The target was the non-specific lipid-transfer protein from Alphaproteobacteria.

Target sequence: MSLTELTETVRGKVANSSISSIIKFDLGETGVIRIDGSQKPPAVDNEDGDADCTIKVSLDDFRDIMDGSQNAQMAFMMGKLKVEGDMGAAMQLAGAL

Starting antibody Fv, numbered sequentially along each chain: VH: QVQLQQSGPEVVKPGASVKMSCKASGYSTNDLFMHWVRQKPGQGLDWIGYIVSGDDIIDYDEKFKGKATLTSDTSTSTAYMELSSLRSEDTAVYYCARDSDGFLAGMILAYWGQGTLVTVSS VL: DIVMTQSPDSLAVSLGERVTMNCKSSQSVLDEDTGNDRLAWYQQKPGQSPKLLIYWVKLRNSGVPDRFSGSGSGTDFTLTISSVQAEDVAVYYCQQFFDGVTFGGGTKLEIK

All structures and binding effects described here were predicted by computation, and none was measured.

## Candidate 1: VH 103 and VL 36

With F to T at position 103 of VH and N to R at position 36 of VL, the variant was predicted to be a far weaker binder than the starting design, the first baseline. VH F103, in CDR-H3, had lain against target F25, I55, L81, A94 and L97, and VL N36 against target M87. The variant could not be placed reliably. Threonine probably filled that hydrophobic pocket poorly, though the arginine may also have mattered.

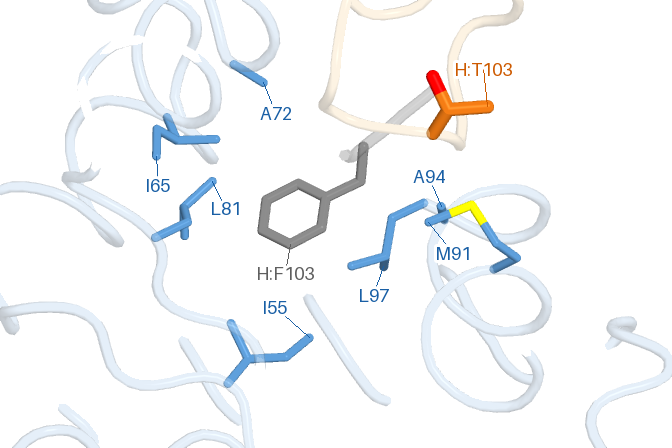
VH F to T at position 103, laid onto the earlier pose near target I55, L81 and L97, with the old side chain gray, the new one orange and target residues blue. Here and below, any dashes link polar atoms that lie close in one sampled model; the text counts only contacts that most of the models share.

## Candidate 2: VH 33 and 104

For F to Y at position 33 and L to D at position 104, both in VH, the modelled interface bound far worse. VH F33 had covered target Q73, M74 and M77, while VH L104 had nestled among target F76, L81, V83, A90, M91 and A94. No trustworthy pose emerged. Burying a charge among nonpolar side chains is costly, which made aspartate the likelier cause.

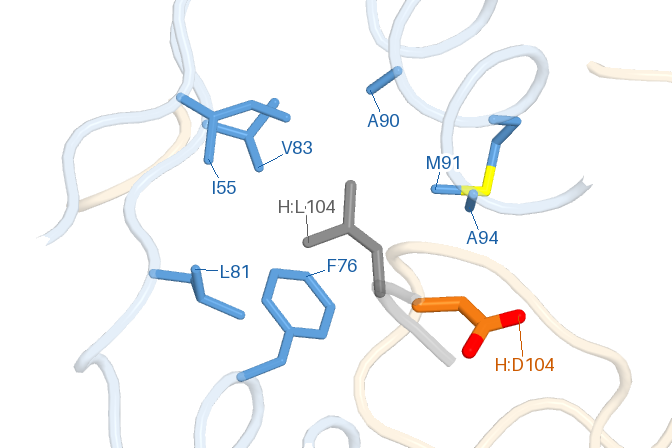
VH L to D at position 104, laid onto the earlier pose near target F76, V83 and M91.

## Candidate 3: VL 34 and 59

After T to V at position 34 and L to V at position 59 in VL, affinity was estimated to be far below the baseline's. VL T34 had touched target V83, and VL L59 target M87 and G88. The variant's position was uncertain, so no new contacts explained the drop. One swap removed a hydroxyl and the other shortened a hydrophobic side chain, and either might have mattered.

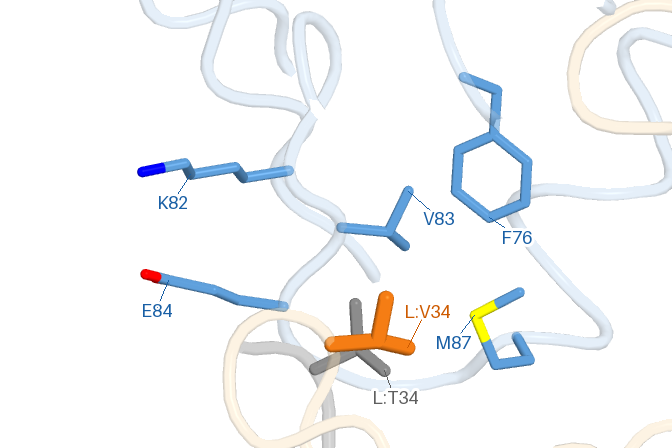
VL T to V at position 34, near target F76, V83 and M87.

## Candidate 4: VH 101 and 106

With D to S at position 101 and G to P at position 106 in VH, predicted binding came out stronger. Both old residues had only grazed target Q73. VH S101 remained peripheral, but VH P106 rested against target Q73, F76 and M77, adding nonpolar surface and perhaps stiffening CDR-H3.

VH D99 gained a hydrogen bond to target Q73, VH L104 reached target M87, and VL R38 met target F76. VH D31 lost its bond to target N71, and VH F103 left target F25. Both swaps entered the baseline.

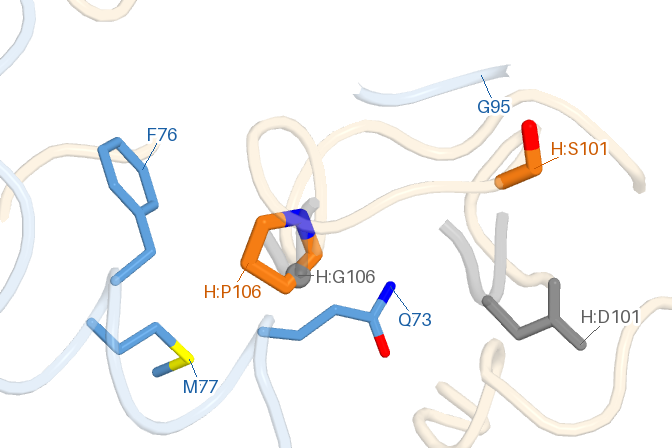
VH G to P at position 106 and D to S at position 101, with target Q73, F76, M77 and G95.

## Candidate 5: VH 99 and 103

The computed binding outlook for D to S at position 99 and F to W at position 103 in VH was positive. Serine kept the hydrogen bond to target Q73 without aspartate's charge. Compared with phenylalanine, tryptophan gave up target I55, Q73 and A94, retained A72, L81 and L97, and reached F25, F62, I65 and M66. The larger ring plausibly sat deeper in the pocket, although its share of the gain was not isolated. Both swaps were carried forward.

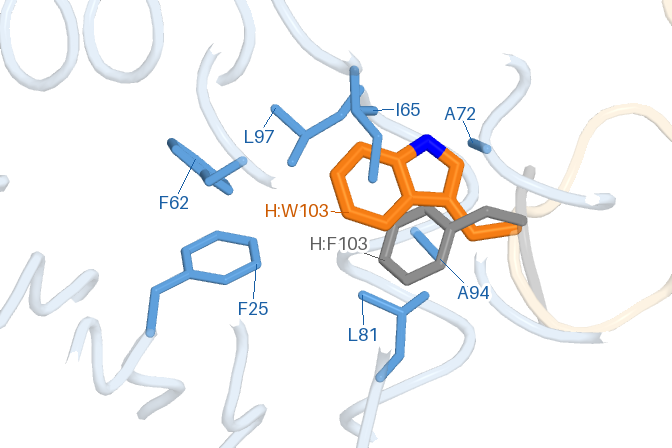
VH F to W at position 103, among target F25, F62, I65, L81 and L97.

## Candidate 6: VH 31 and 100

The variant with D to N at position 31 and S to G at position 100 in VH was predicted to be a stronger binder than the baseline. Before and after, VH 31 made a backbone hydrogen bond to target N71, and VH 100 made one to target Q73. Such bonds need no particular side chain, and the unchanged contacts left the gain unexplained. Both swaps were kept.

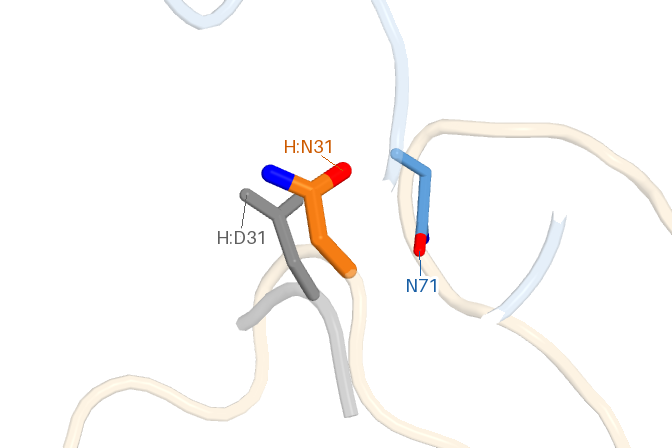
VH D to N at position 31, beside target N71.

## Candidate 7: VH 32 and 55

For L to Y at position 32 and D to E at position 55 in VH, the modelled interface bound better. Tyrosine, like leucine, only brushed target N71 and Q73. Glutamate kept a faint contact with target N71 and lost one with M74. These marginal contacts did not account for the improvement. The pair joined the baseline.

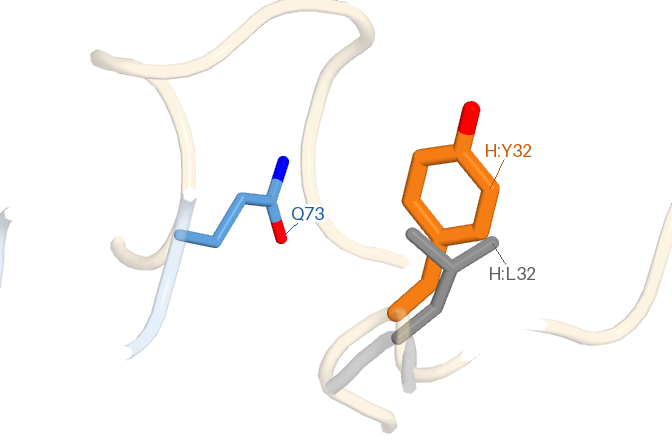
VH L to Y at position 32, near target Q73.

## Candidate 8: VH 30 and 54

With N to P at position 30 and G to S at position 54 in VH, estimated affinity was close to the baseline's. VH N30 had skimmed target N71, whereas proline made no lasting contact, and neither residue at VH 54 engaged the target. Both sites apparently lay too far out to matter much. The baseline stayed.

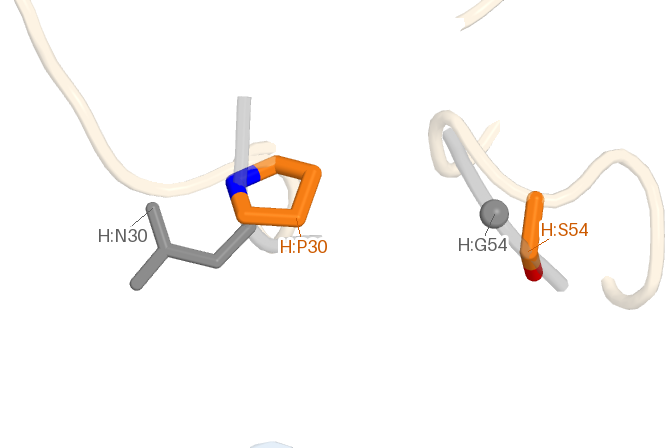
VH N to P at position 30 and G to S at position 54, with no target residue close enough to draw.

## Candidate 9: VH 52 and 102

With V to L at position 52 and G to S at position 102 in VH, predicted binding came out weaker. Leucine loosened valine's contact with target M74, which VH F33 also lost. Serine retained the backbone bond to target Q73 and added contact with M91. Meanwhile, VH W103 moved from target F25 and F62 toward I55, F76 and V83, suggesting that a side chain next door displaced the ring. Neither swap was kept.

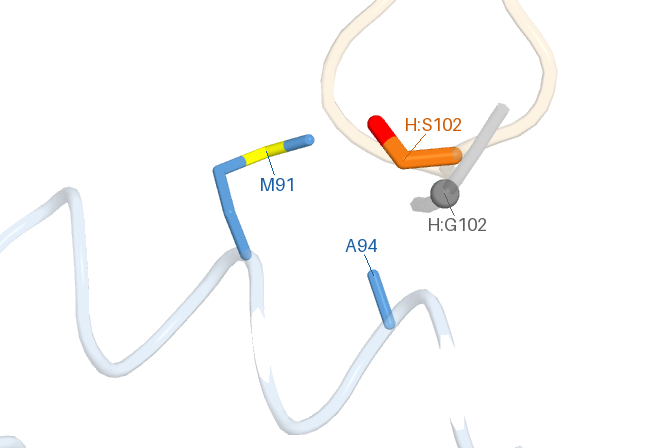
VH G to S at position 102, near target M91 and A94.

## Candidate 10: VH 50 and 99

The computed outlook for Y to P at position 50 and S to V at position 99 in VH was strongly negative. VH 50 lost its light contact with target M77. Valine, lacking a hydroxyl, could not keep serine's hydrogen bond to target Q73. That loss may have contributed, as may distortion of the backbone by proline. The baseline stood.

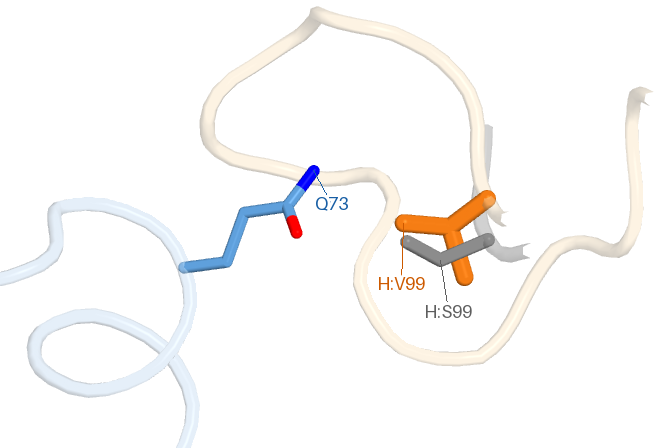
VH S to V at position 99, beside target Q73.

## Candidate 11: VH 103 and 105

The variant with W to F at position 103 and A to L at position 105 in VH was predicted to bind about as well as the baseline. Phenylalanine exchanged target F25, F62, I65 and L97 for I55, F76 and V83, while leucine firmed up alanine's slight contact with target M91. VH L104 lost target V83, and VL R38 lost target F76. Either aromatic ring seemed workable, though leucine may have offset a cost. The baseline retained tryptophan and alanine.

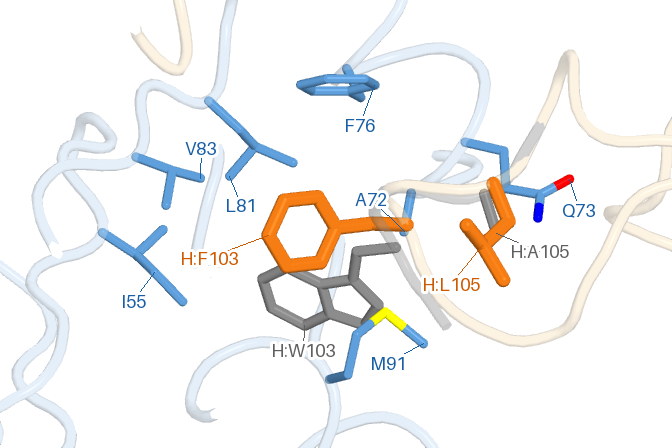
VH W to F at position 103 and A to L at position 105, with target I55, F76, L81 and M91.

## Candidate 12: VH 104 and VL 33

For L to P at position 104 of VH and D to Y at position 33 of VL, the modelled interface bound worse. Proline traded target V83 for A94, and VH W103 withdrew from target F25, F62 and I65. VL D33 had formed a salt bridge with target K82 and a backbone-to-backbone hydrogen bond with target V83. Tyrosine lost both and merely brushed target E84. The missing charge pair and the shifted ring were both plausible causes, and the swaps were dropped.

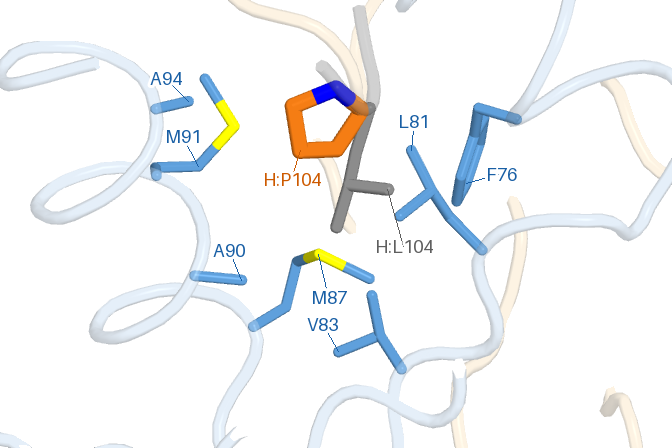
VH L to P at position 104, near target F76, V83, M87 and M91.

## Candidate 13: VL 36 and 56

After N to Y at position 36 and W to V at position 56 in VL, affinity was estimated to be lower than the baseline's. Tyrosine preserved the contact with target M87. Valine, however, only grazed target M91, whereas tryptophan had covered target F76 and M87. VL D33 also lost its salt bridge and backbone bond, and VL R38 left target F76. The broad ring had probably helped seat VL. Neither swap was retained.

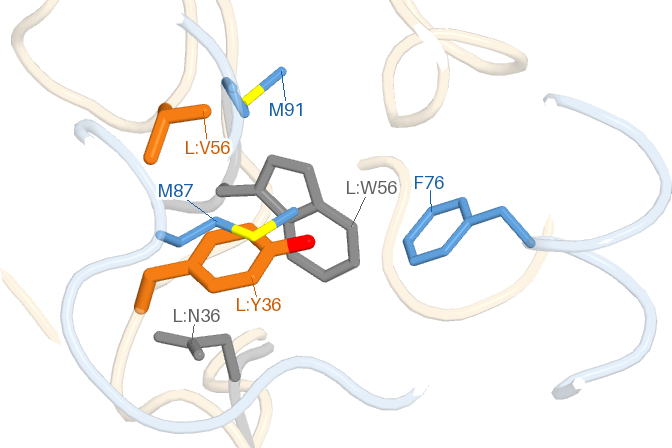
VL W to V at position 56 and N to Y at position 36, with target F76, M87 and M91.

## Candidate 14: VH 102 and 106

With G to R at position 102 and P to I at position 106 in VH, predicted binding came out much weaker. Arginine abandoned glycine's bond to target Q73, bonded to the backbone of target M91 and lay along A94 and G95. Isoleucine lacked proline's contact with target F76. VH N31 and S99 lost their bonds to target N71 and Q73, respectively. The new contacts apparently could not compensate for the disrupted polar network. The baseline was unchanged.

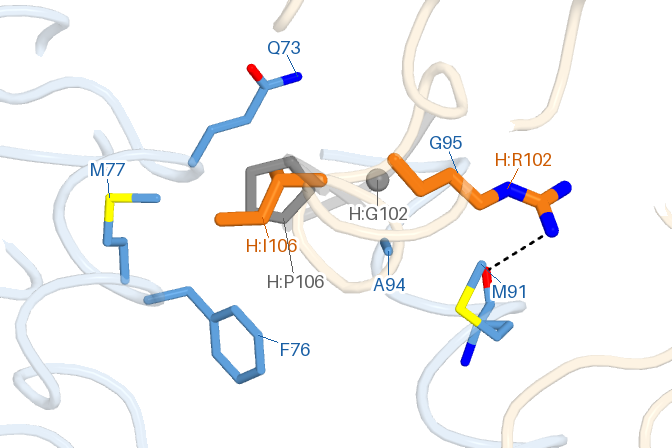
VH P to I at position 106 and G to R at position 102, with target Q73, F76, M77 and M91.

## Candidate 15: VH 104 and VL 59

The computed outlook for L to M at position 104 of VH and L to M at position 59 of VL was negative. VH M104 exchanged target V83 for A90, and VL M59 moved from target M87 and G88 to M91. VH W103 again slipped away from target F25, F62 and I65. Methionine is also hydrophobic, so leucine's shape probably mattered at one or both sites. Both leucines stayed.

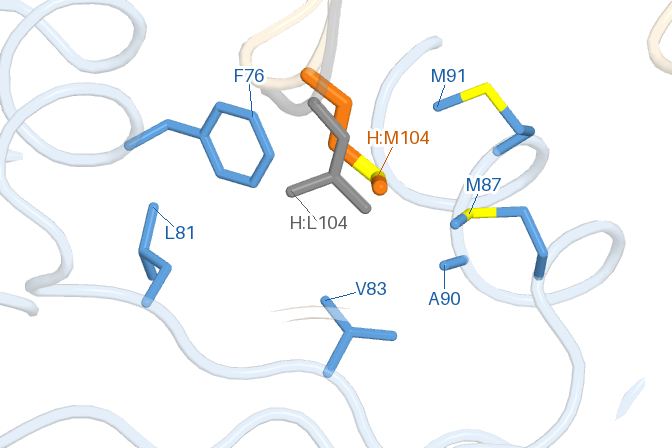
VH L to M at position 104, near target F76, V83, A90 and M91.

## Candidate 16: VL 34 and 59

The variant with T to L at position 34 and L to I at position 59 in VL was predicted to be a far weaker binder. VL L34 kept threonine's contacts with target F76 and V83 but lost M87, and neighbouring VL D33 lost its backbone bond to target V83. VL I59 kept target M87 and G88 and added M91. These modest changes hardly explained so large a drop. As in candidate 3, the discarded pair removed a hydroxyl at VL 34 and introduced a beta-branched residue at VL 59, leaving the two effects inseparable.

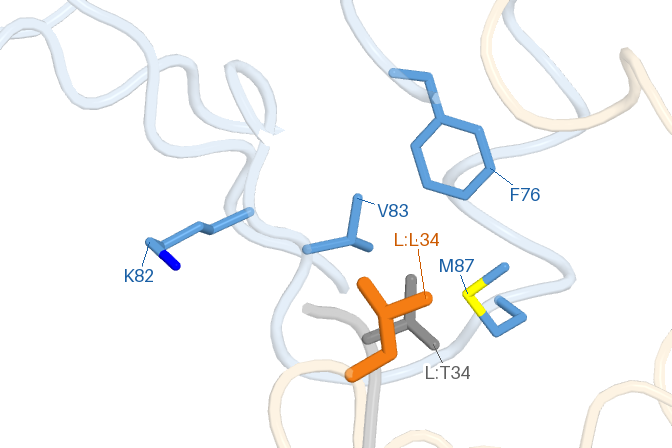
VL T to L at position 34, near target F76, V83 and M87.

## Candidate 17: VH 30 and 99

For N to P at position 30 and S to T at position 99 in VH, the modelled interface bound worse. Proline again lost the faint contact with target N71, threonine kept the hydrogen bond to target Q73, and VH W103 gained target A94. These contacts offered no clear explanation. Since the proline had been tolerated in candidate 8, suspicion fell on threonine, which is beta-branched like the valine of candidate 10. The baseline held.

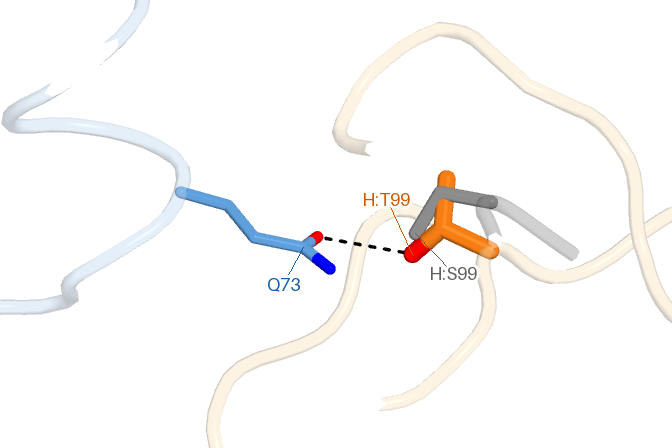
VH S to T at position 99, beside target Q73.

## Candidate 18: VH 52 and 55

With V to F at position 52 and E to D at position 55 in VH, estimated affinity was close to the baseline's. Phenylalanine kept valine's contact with target M74 and added N71, aspartate lost glutamate's slight contact with N71, and VH W103 gained target L93. There was evidently room for a ring at VH 52, but the pair offered no net advantage and was not adopted.

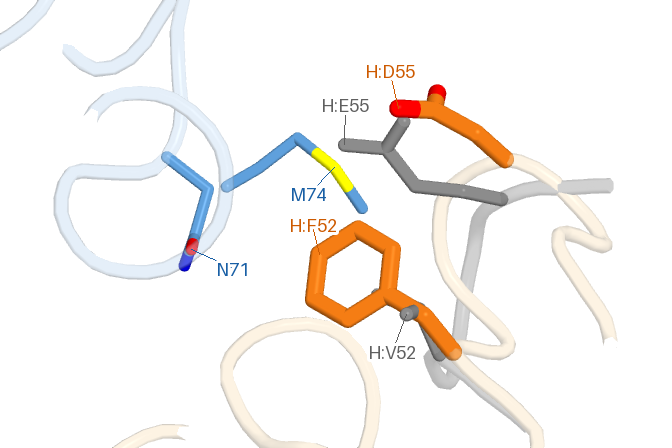
VH V to F at position 52 and E to D at position 55, with target N71 and M74.

## The overall best design

Candidate 7 was the best design, with a confidently modelled interface and far stronger predicted binding than the start. It carried the VH swaps from candidates 4 to 7, giving N31, Y32, E55, S99, G100, S101, W103 and P106. VL was unchanged.

Final sequence: VH: QVQLQQSGPEVVKPGASVKMSCKASGYSTNNYFMHWVRQKPGQGLDWIGYIVSGEDIIDYDEKFKGKATLTSDTSTSTAYMELSSLRSEDTAVYYCARSGSGWLAPMILAYWGQGTLVTVSS VL: DIVMTQSPDSLAVSLGERVTMNCKSSQSVLDEDTGNDRLAWYQQKPGQSPKLLIYWVKLRNSGVPDRFSGSGSGTDFTLTISSVQAEDVAVYYCQQFFDGVTFGGGTKLEIK

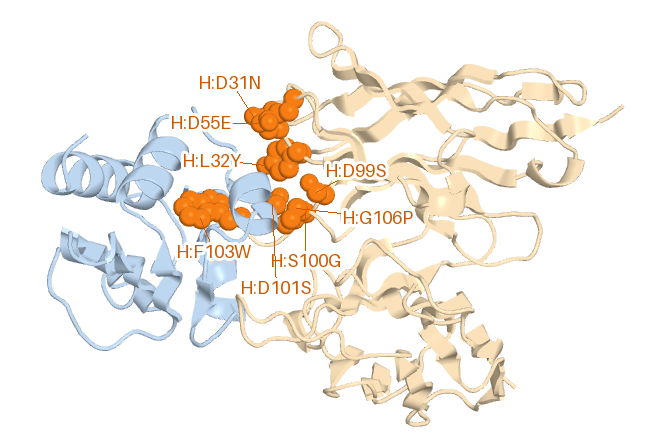
The whole final complex, with the target pale blue, the binder pale orange and side chains that differ from the start shown as orange spheres.

## What the predictions favored

The predictions favored a hydrophobic core supplied by CDR-H3. VH 103 called for an aromatic ring, with tryptophan reaching target F25, F62 and I65 and phenylalanine a workable alternative. Leucine suited VH 104, against target F76, V83, M87 and M91, and proline suited VH 106, against target Q73, F76 and M77. VH F33, V52, I57 and M107 together covered target M74 and M77.

Beside this core, the favored design used small residues to bond with target Q73: serine at VH 99 and the backbones of glycines at VH 100 and 102. In VL, it retained the acidic D33 opposite target K82, the broad W56 over target F76 and M87, and T34 and L59 near target M87.

The predictions disfavored designs with a small polar residue at VH 103, a replacement for leucine at VH 104, a side chain at VH 102 or beta-branching at VH 99. They also disfavored those that lost the VL 33 charge or the VL 56 ring, or changed VL 34 and 59 together. Because every swap came with a partner, these preferences for individual positions remained inferences.